A binder that covers a mixed protein surface faces a chemical problem: it must bury nonpolar side chains while finding partners for the polar groups it strips of water. The surface here belongs to a GFO/IDH/MocA-like oxidoreductase domain-containing protein from a Balneolaceae bacterium, and the binder is a 64-residue helical miniprotein. All structures and binding effects below are computed, not measured.

Target: MQTIQSFFSYYNTDPDNIRNKADIGGGGLLDIGCYCISLSRFIFGVEPWRVCGIMEEDQNMKVDRLTSGILEFGSGTSTFTCATQLVPYQRVNIFGTRGRIEIEIPFNAPSNRPCKVWYGDGNRIEEVVLDVCDQYTIQGDLFSRTVLEDRGVPVPLEDAVANMQVIEALISSARSRKWVNLETYTIT

Starting binder: MKKKDVFQTAAQILRLASLQASLAGRFKSPEELEEYFEKVKPNFGYAEFNFKDSEAFQEFLSYL

A model of the two together, with the target as the first chain:
Amino acid sequence: MQTIQSFFSYYNTDPDNIRNKADIGGGGLLDIGCYCISLSRFIFGVEPWRVCGIMEEDQNMKVDRLTSGILEFGSGTSTFTCATQLVPYQRVNIFGTRGRIEIEIPFNAPSNRPCKVWYGDGNRIEEVVLDVCDQYTIQGDLFSRTVLEDRGVPVPLEDAVANMQVIEALISSARSRKWVNLETYTIT
Amino acid sequence: MKKKDVFQTAAQILRLASLQASLAGRFKSPEELEEYFEKVKPNFGYAEFNFKDSEAFQEFLSYL
Repeated sequence: MQTIQSFFSYYNTDPDNIRNKADIGGGGLLDIGCYCISLSRFIFGVEPWRVCGIMEEDQNMKVDRLTSGILEFGSGTSTFTCATQLVPYQRVNIFGTRGRIEIEIPFNAPSNRPCKVWYGDGNRIEEVVLDVCDQYTIQGDLFSRTVLEDRGVPVPLEDAVANMQVIEALISSARSRKWVNLETYTIT
Repeated sequence: MKKKDVFQTAAQILRLASLQASLAGRFKSPEELEEYFEKVKPNFGYAEFNFKDSEAFQEFLSYL
């Protein structure tokens, strides 16, 4: 596995929508870019060692409306774009030396139609149609029970902290117009 | 495993992992998180997951 490319966008310019309010965590990177970052970190199984980000703010609402980022891992890279004022779209492509896997709607599957996955080995492309109900049902119940019953979470809460550190590094990179190195998170 | 089952399970794991990471910083307490999921939890027929150690997820990675 060598690289990941992802995209997450929707269109909303309503200044009264909480997603467009900077003082309560609005903006594309915090609202939807976090999914792209989390997916990359989960698939690579490690933290990126440095990041580079480019942001465009909405001049009136002062939240980012278009953010692109590069995450550099020891074994590969992830690139993503998230936007709040583009046509709605989601996609992830995962590239390795043996194959490519593409997921149609990786982050919030619709409840009324199946989503698709494509696998390619360089010679052919296979299409796999996913079941609708199992995805949504499993996601809601497993997460709720794991967190609330004090069982070991499959994705620990420390992962959310690590994800926010990458987000903060990307914001710092965009402001400084430089690559930002991430410090290794130490629990002790 | 059949390829469809592998990809189905891996896609569900990735969505759940992404959702958990995005939501953990948006709630003040576990009670608020529970309240949210009880409101949006529509269904039954849940399956247990073993995320990164999942045989299906490891097979998914092997295609790459």

Substitutions always refer to the binder, and each mutant is built on the running best, initially the starting design.

We begin with R15W + Y46G. R15, in the first helix, hydrogen-bonds to the backbone of target I105 and P106 and lies against F107, A109 and Q135; loop residue Y46 has no steady contact. The pair is predicted to stabilize the complex and becomes the running best. W15 keeps the bond to I105 and reaches target P110, C115 and C133, while G46 makes no contact. The broad indole probably fills this largely nonpolar pocket better, although the two substitutions are not tested separately.

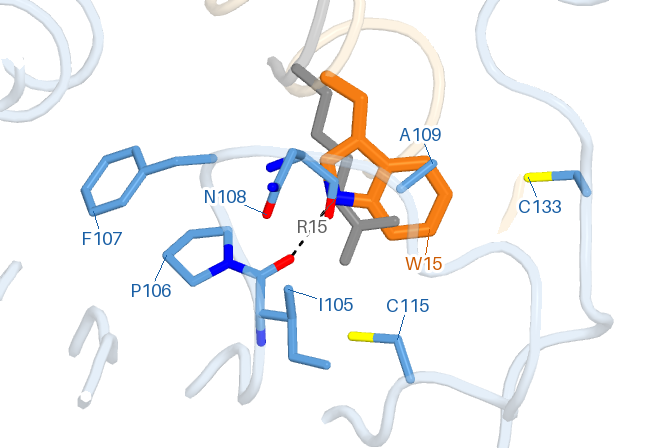
R15W beside target I105, P106, F107, A109, C115 and C133, with the old side chain gray, the new one orange and the target blue. Only one of the repeated predictions is pictured each time, with dashes for its possible hydrogen bonds; the discussion ignores those that don't recur across predictions.

Next comes S18M + F37V + A47I. S18 touches target Y35 and F107, F37 in the second helix touches L157, and A47 is free. The modelled hold on the target is tighter, and all three are kept. M18 extends to target S38 and L39, I47 meets F143, and V37 has no steady partner. Flexible, nonpolar methionine plausibly fills space that serine leaves empty, but the credit is shared.

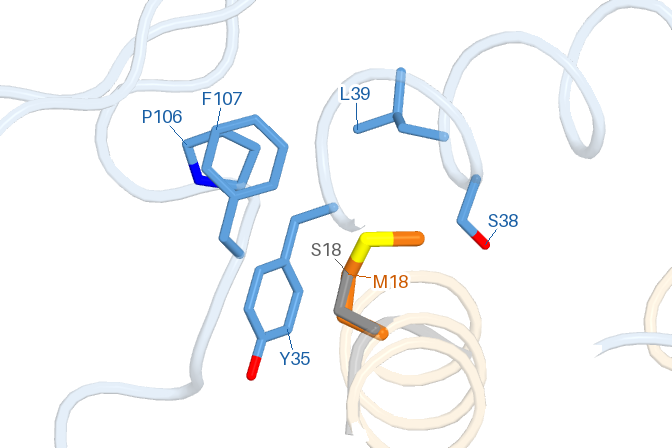
S18M among target Y35, S38, L39, P106 and F107.

In A24V + P30A, the old alanine only grazes target L30, A160, N163 and I167, and the proline makes no lasting contact. Versus the running best, this mutant is predicted to bind better, and takes its place. V24 rests against target C34, M164 and I167; A30 touches M164, and its backbone hydrogen-bonds to E168. Valine adds nonpolar bulk, and alanine has the backbone NH that proline lacks; either may help.

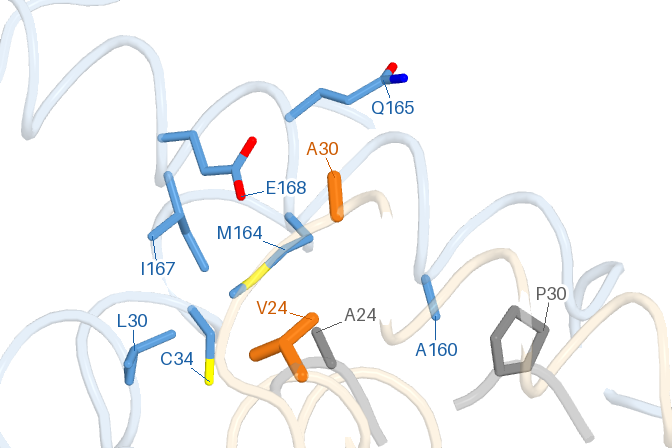
A24V and P30A near target L30, C34, M164, I167 and E168.

Now consider Q12E + F27L. Q12 lies against target C133 and I138, while F27 skims M164. Predicted binding gets worse, so the pair is dropped. E12 retains only faint contact, and L27 is as marginal as its predecessor. A charge beside nonpolar side chains may be the cost.

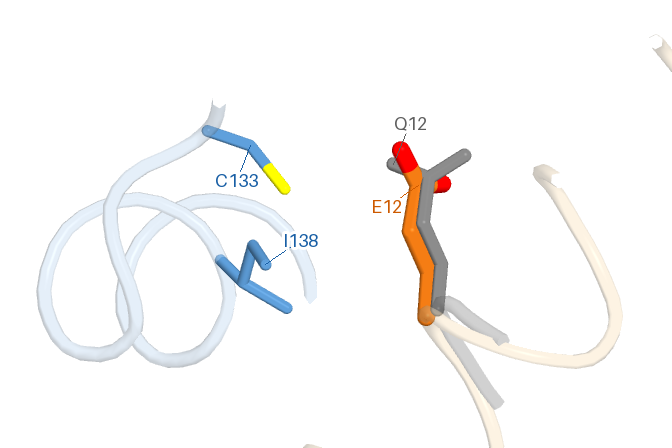
Q12E beside target C133 and I138.

K3A + L16F replaces a lysine that touches target Y119 and forms a salt bridge with E126, and a leucine that touches P154. The model leaves affinity about where it was, and the running best stands. A3 keeps Y119 but loses the bridge, and F16 meets target I138 and Q139. Either the bridge is worth little or the new packing offsets its loss.

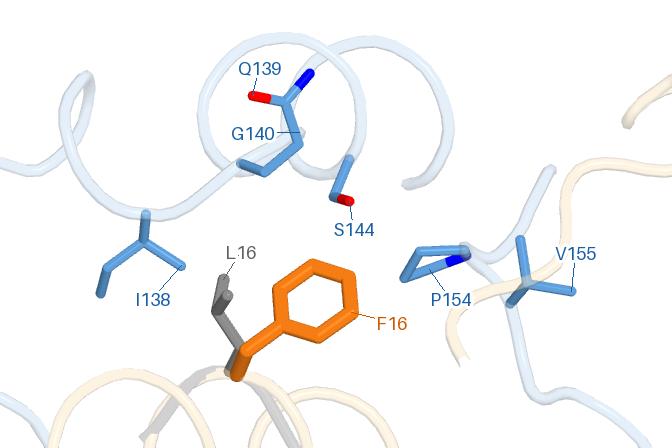
L16F with target I138, Q139, P154 and V155.

K3R + L14I revisits that lysine and alters a leucine resting on target F42. The computed complex is more stable, making this the running best. R3 preserves the contacts with target Y119 and E126, while I14 adds L39 to F42. Isoleucine's branching may suit this hydrophobic patch, though arginine could also contribute.

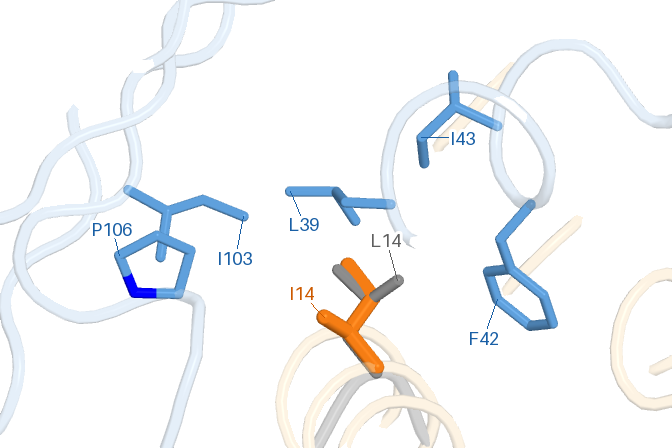
L14I near target L39, F42 and I43.

Take I13V + Q20M + A21M. I13 touches target F42, Q20 hydrogen-bonds to the backbone of V155 and P156, and A21 sits against Y35. The predicted hold is far looser, and the mutant is discarded. V13 keeps F42, M20 trades the hydrogen bonds for nonpolar contacts, and M21 reaches target S38, D159, A160 and N163. Crowding at position 21 is plausible, since binder W15, L19 and L23 all lose contacts, but it is not isolated.

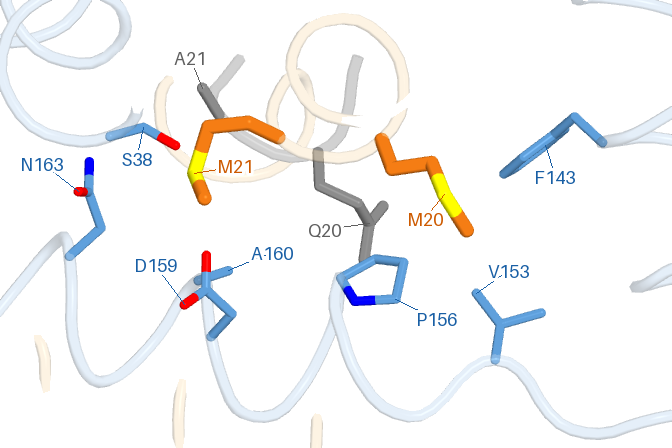
A21M and Q20M among target S38, F143, V153, P156, D159 and N163.

A17K + F57Y changes two residues that lean on target F42, from the first and third helices. It is expected to bind worse than the running best and is set aside. K17 forms a salt bridge with target D159 but also approaches R41, and Y57 hydrogen-bonds to the F42 backbone. Repulsion and the cost of burying polar groups may outweigh the new bonds.

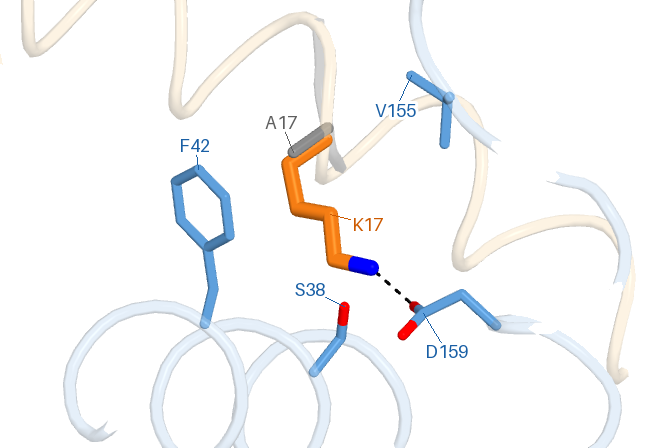
A17K near target S38, F42, V155 and D159.

With Q20L + L23N + L33F, we alter the backbone-bonding glutamine, a leucine on target A160, and another on A160, V161 and M164. Modelled binding weakens, and none is kept. The binder shifts position: L20 and F33 have no steady partners, N23 hydrogen-bonds to target S144, and V24 leaves C34 and M164. Disturbing the leucines may unseat this end, but the shift obscures individual effects.

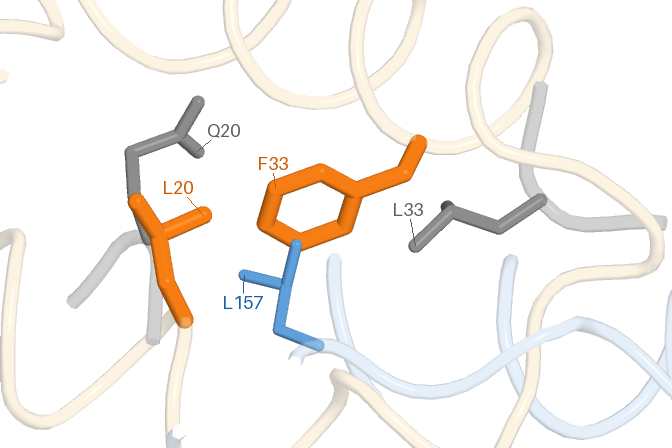
Q20L and L33F near target L157, with the old binder laid onto the new pose.

Q20I + F49I changes the same glutamine, plus a loop residue that brushes target P154. Predicted affinity is essentially level, so the running best stays. I20 lies against target V155, L157 and A160, while I49 remains peripheral. Nonpolar packing can apparently replace the glutamine's hydrogen bonds, so their loss alone is unlikely to explain the earlier setbacks.

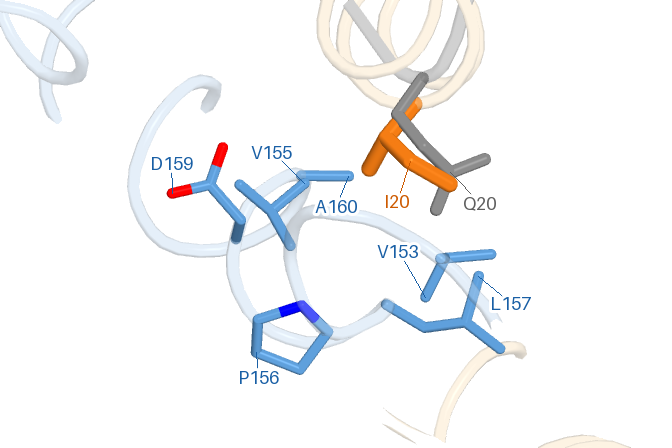
Q20I beside target V155, P156, L157 and A160.

In Q12N + E48V, the glutamine touches target C133 and I138, and the glutamate has no regular partner. The complex is predicted to be about as stable, and neither is adopted. N12 keeps I138, and V48 just reaches target V153, P154 and V155. A shorter neutral amide seems tolerable at position 12.

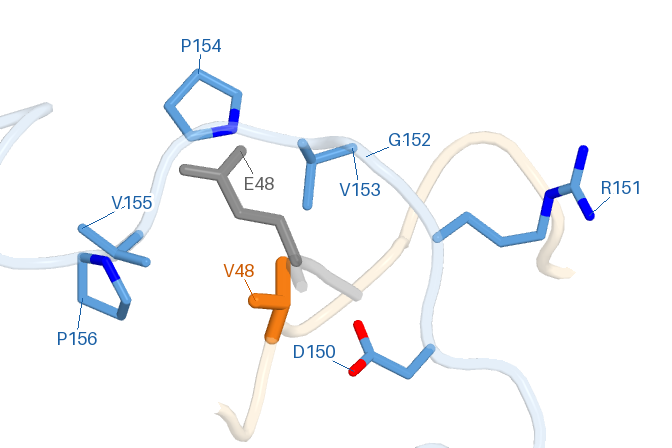
E48V near target V153, P154 and V155.

M18V + S62E replaces the methionine lying among target Y35, S38, L39 and F107, and a serine whose backbone bonds to R98. The computed hold is looser, and the pair is rejected. V18 keeps the same neighbors, but E62 hardly reaches R98, and binder Y63 loses its backbone bond to target G99. Poorer filling by valine or a disturbed C-terminus could be responsible.

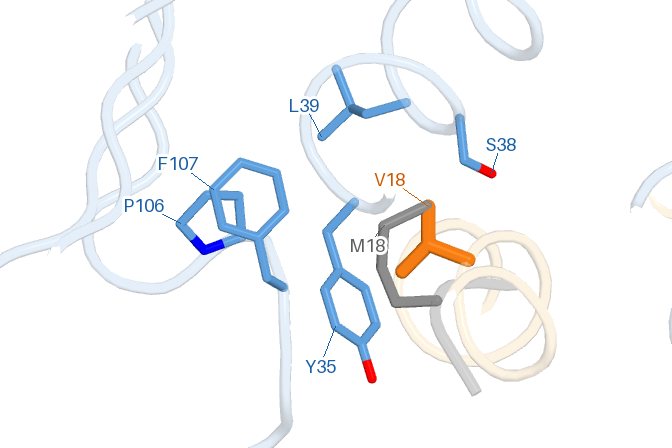
M18V among target Y35, S38, L39 and F107.

W15R + M18A exchanges the tryptophan bonded to target I105 and nestled by P110, C115 and C133, together with that same methionine. Predicted binding is worse than for the running best, which remains. R15 touches only target F107 and A109, and A18 gives up S38 and L39. This supports the value of nonpolar bulk here without separating the two positions.

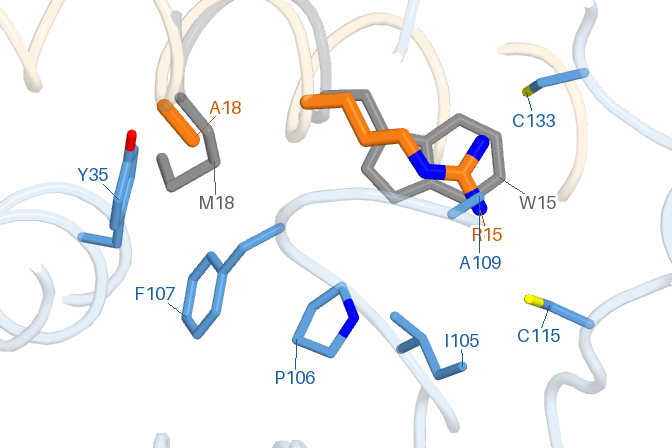
W15R and M18A with target Y35, I105, F107, A109, C115 and C133.

Now take F7R + F51Y. F7 sits among target I101, V117, Y119 and V128, whereas F51 grazes F42 and L142. Modelled binding gets far worse, and the mutant is abandoned. R7 keeps V128, touches L130 and hydrogen-bonds to the V129 backbone, while Y51 stays marginal. The likely cause is that the charged side chain vacates a hydrophobic pocket.

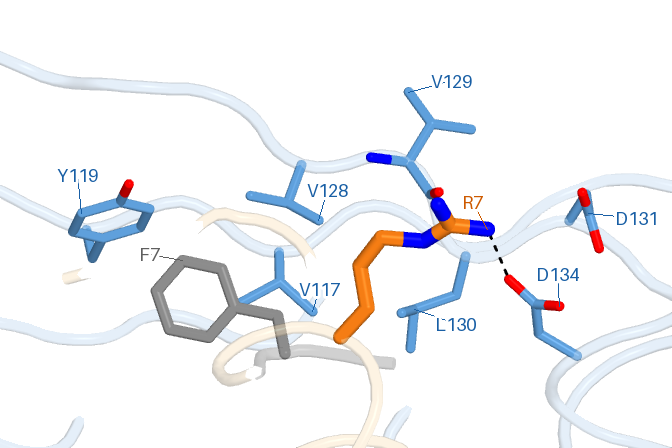
F7R near target V117, Y119, V128, V129 and L130.

F7M + F49Q changes that same pocket residue and the phenylalanine skimming target P154. The model puts affinity roughly where it was, leaving the running best in place. M7 retains all of F7's partners, and Q49 makes only glancing contacts. The pocket therefore seems to need nonpolar bulk, but not necessarily a ring.

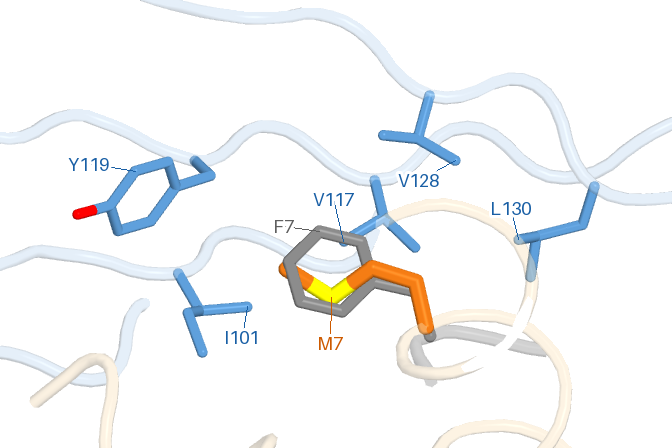
F7M among target I101, V117, Y119 and V128.

In K41H + F51L + K52R, K41 forms a salt bridge with target E158, while F51 and K52 lightly touch F42. The set is predicted to destabilize the complex and is not kept. H41 loses the bridge, L51 settles against F42, and R52 hydrogen-bonds to the backbone of target F42, I43 and F44. Binder I14 also loses F42, so the new contacts may come at the expense of existing ones.

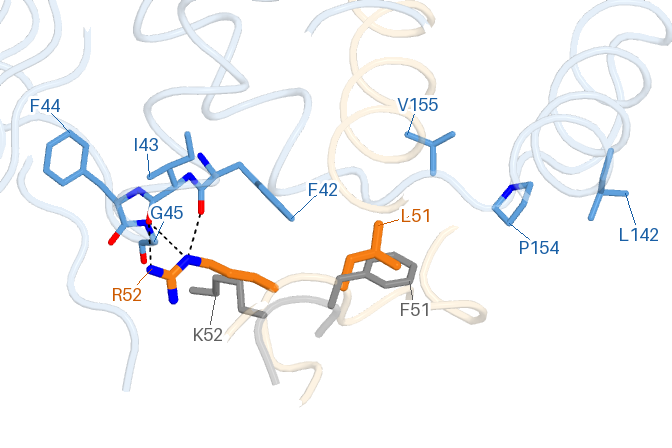
K52R and F51L near target F42, I43, F44, G45 and L142.

The best design overall carries K3R + L14I + R15W + S18M + A24V + P30A + F37V + Y46G + A47I. It is predicted to bind far better than the start, with a confidently modelled interface.

Final binder: MKRKDVFQTAAQIIWLAMLQASLVGRFKSAEELEEYVEKVKPNFGGIEFNFKDSEAFQEFLSYL

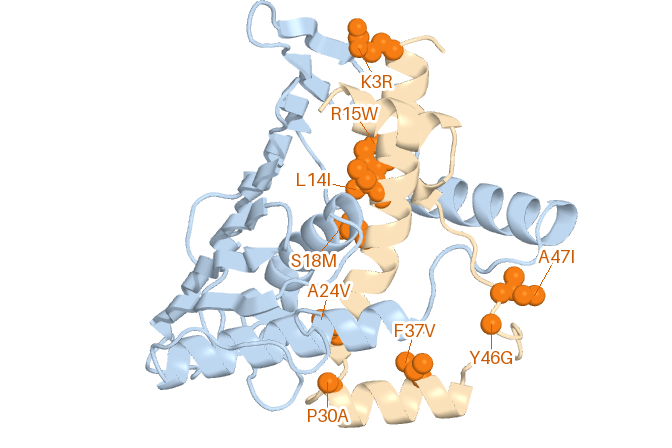
The final complex, with the target pale blue, the binder pale orange and side chains that differ from the start as orange spheres.

What does this target want? The predictions favor a first helix that carries the interface through well-fitted nonpolar side chains: phenylalanine or methionine at binder position 7, isoleucine at 14, tryptophan at 15, methionine at 18 and valine at 24. They favor retaining A30 and L33 against the target helix bearing M164, K41 opposite target E158, and the C-terminal backbone bonds to target T97, R98 and G99. Position 12 accepts a neutral amide, and position 20 glutamine or isoleucine.

With the caution that substitutions come in groups, the predictions disfavor charge at binder positions 7, 12 and 17, large replacements for A21, and smaller side chains at 18. Above all, they discourage giving up snug hydrophobic packing for an extra hydrogen bond or salt bridge.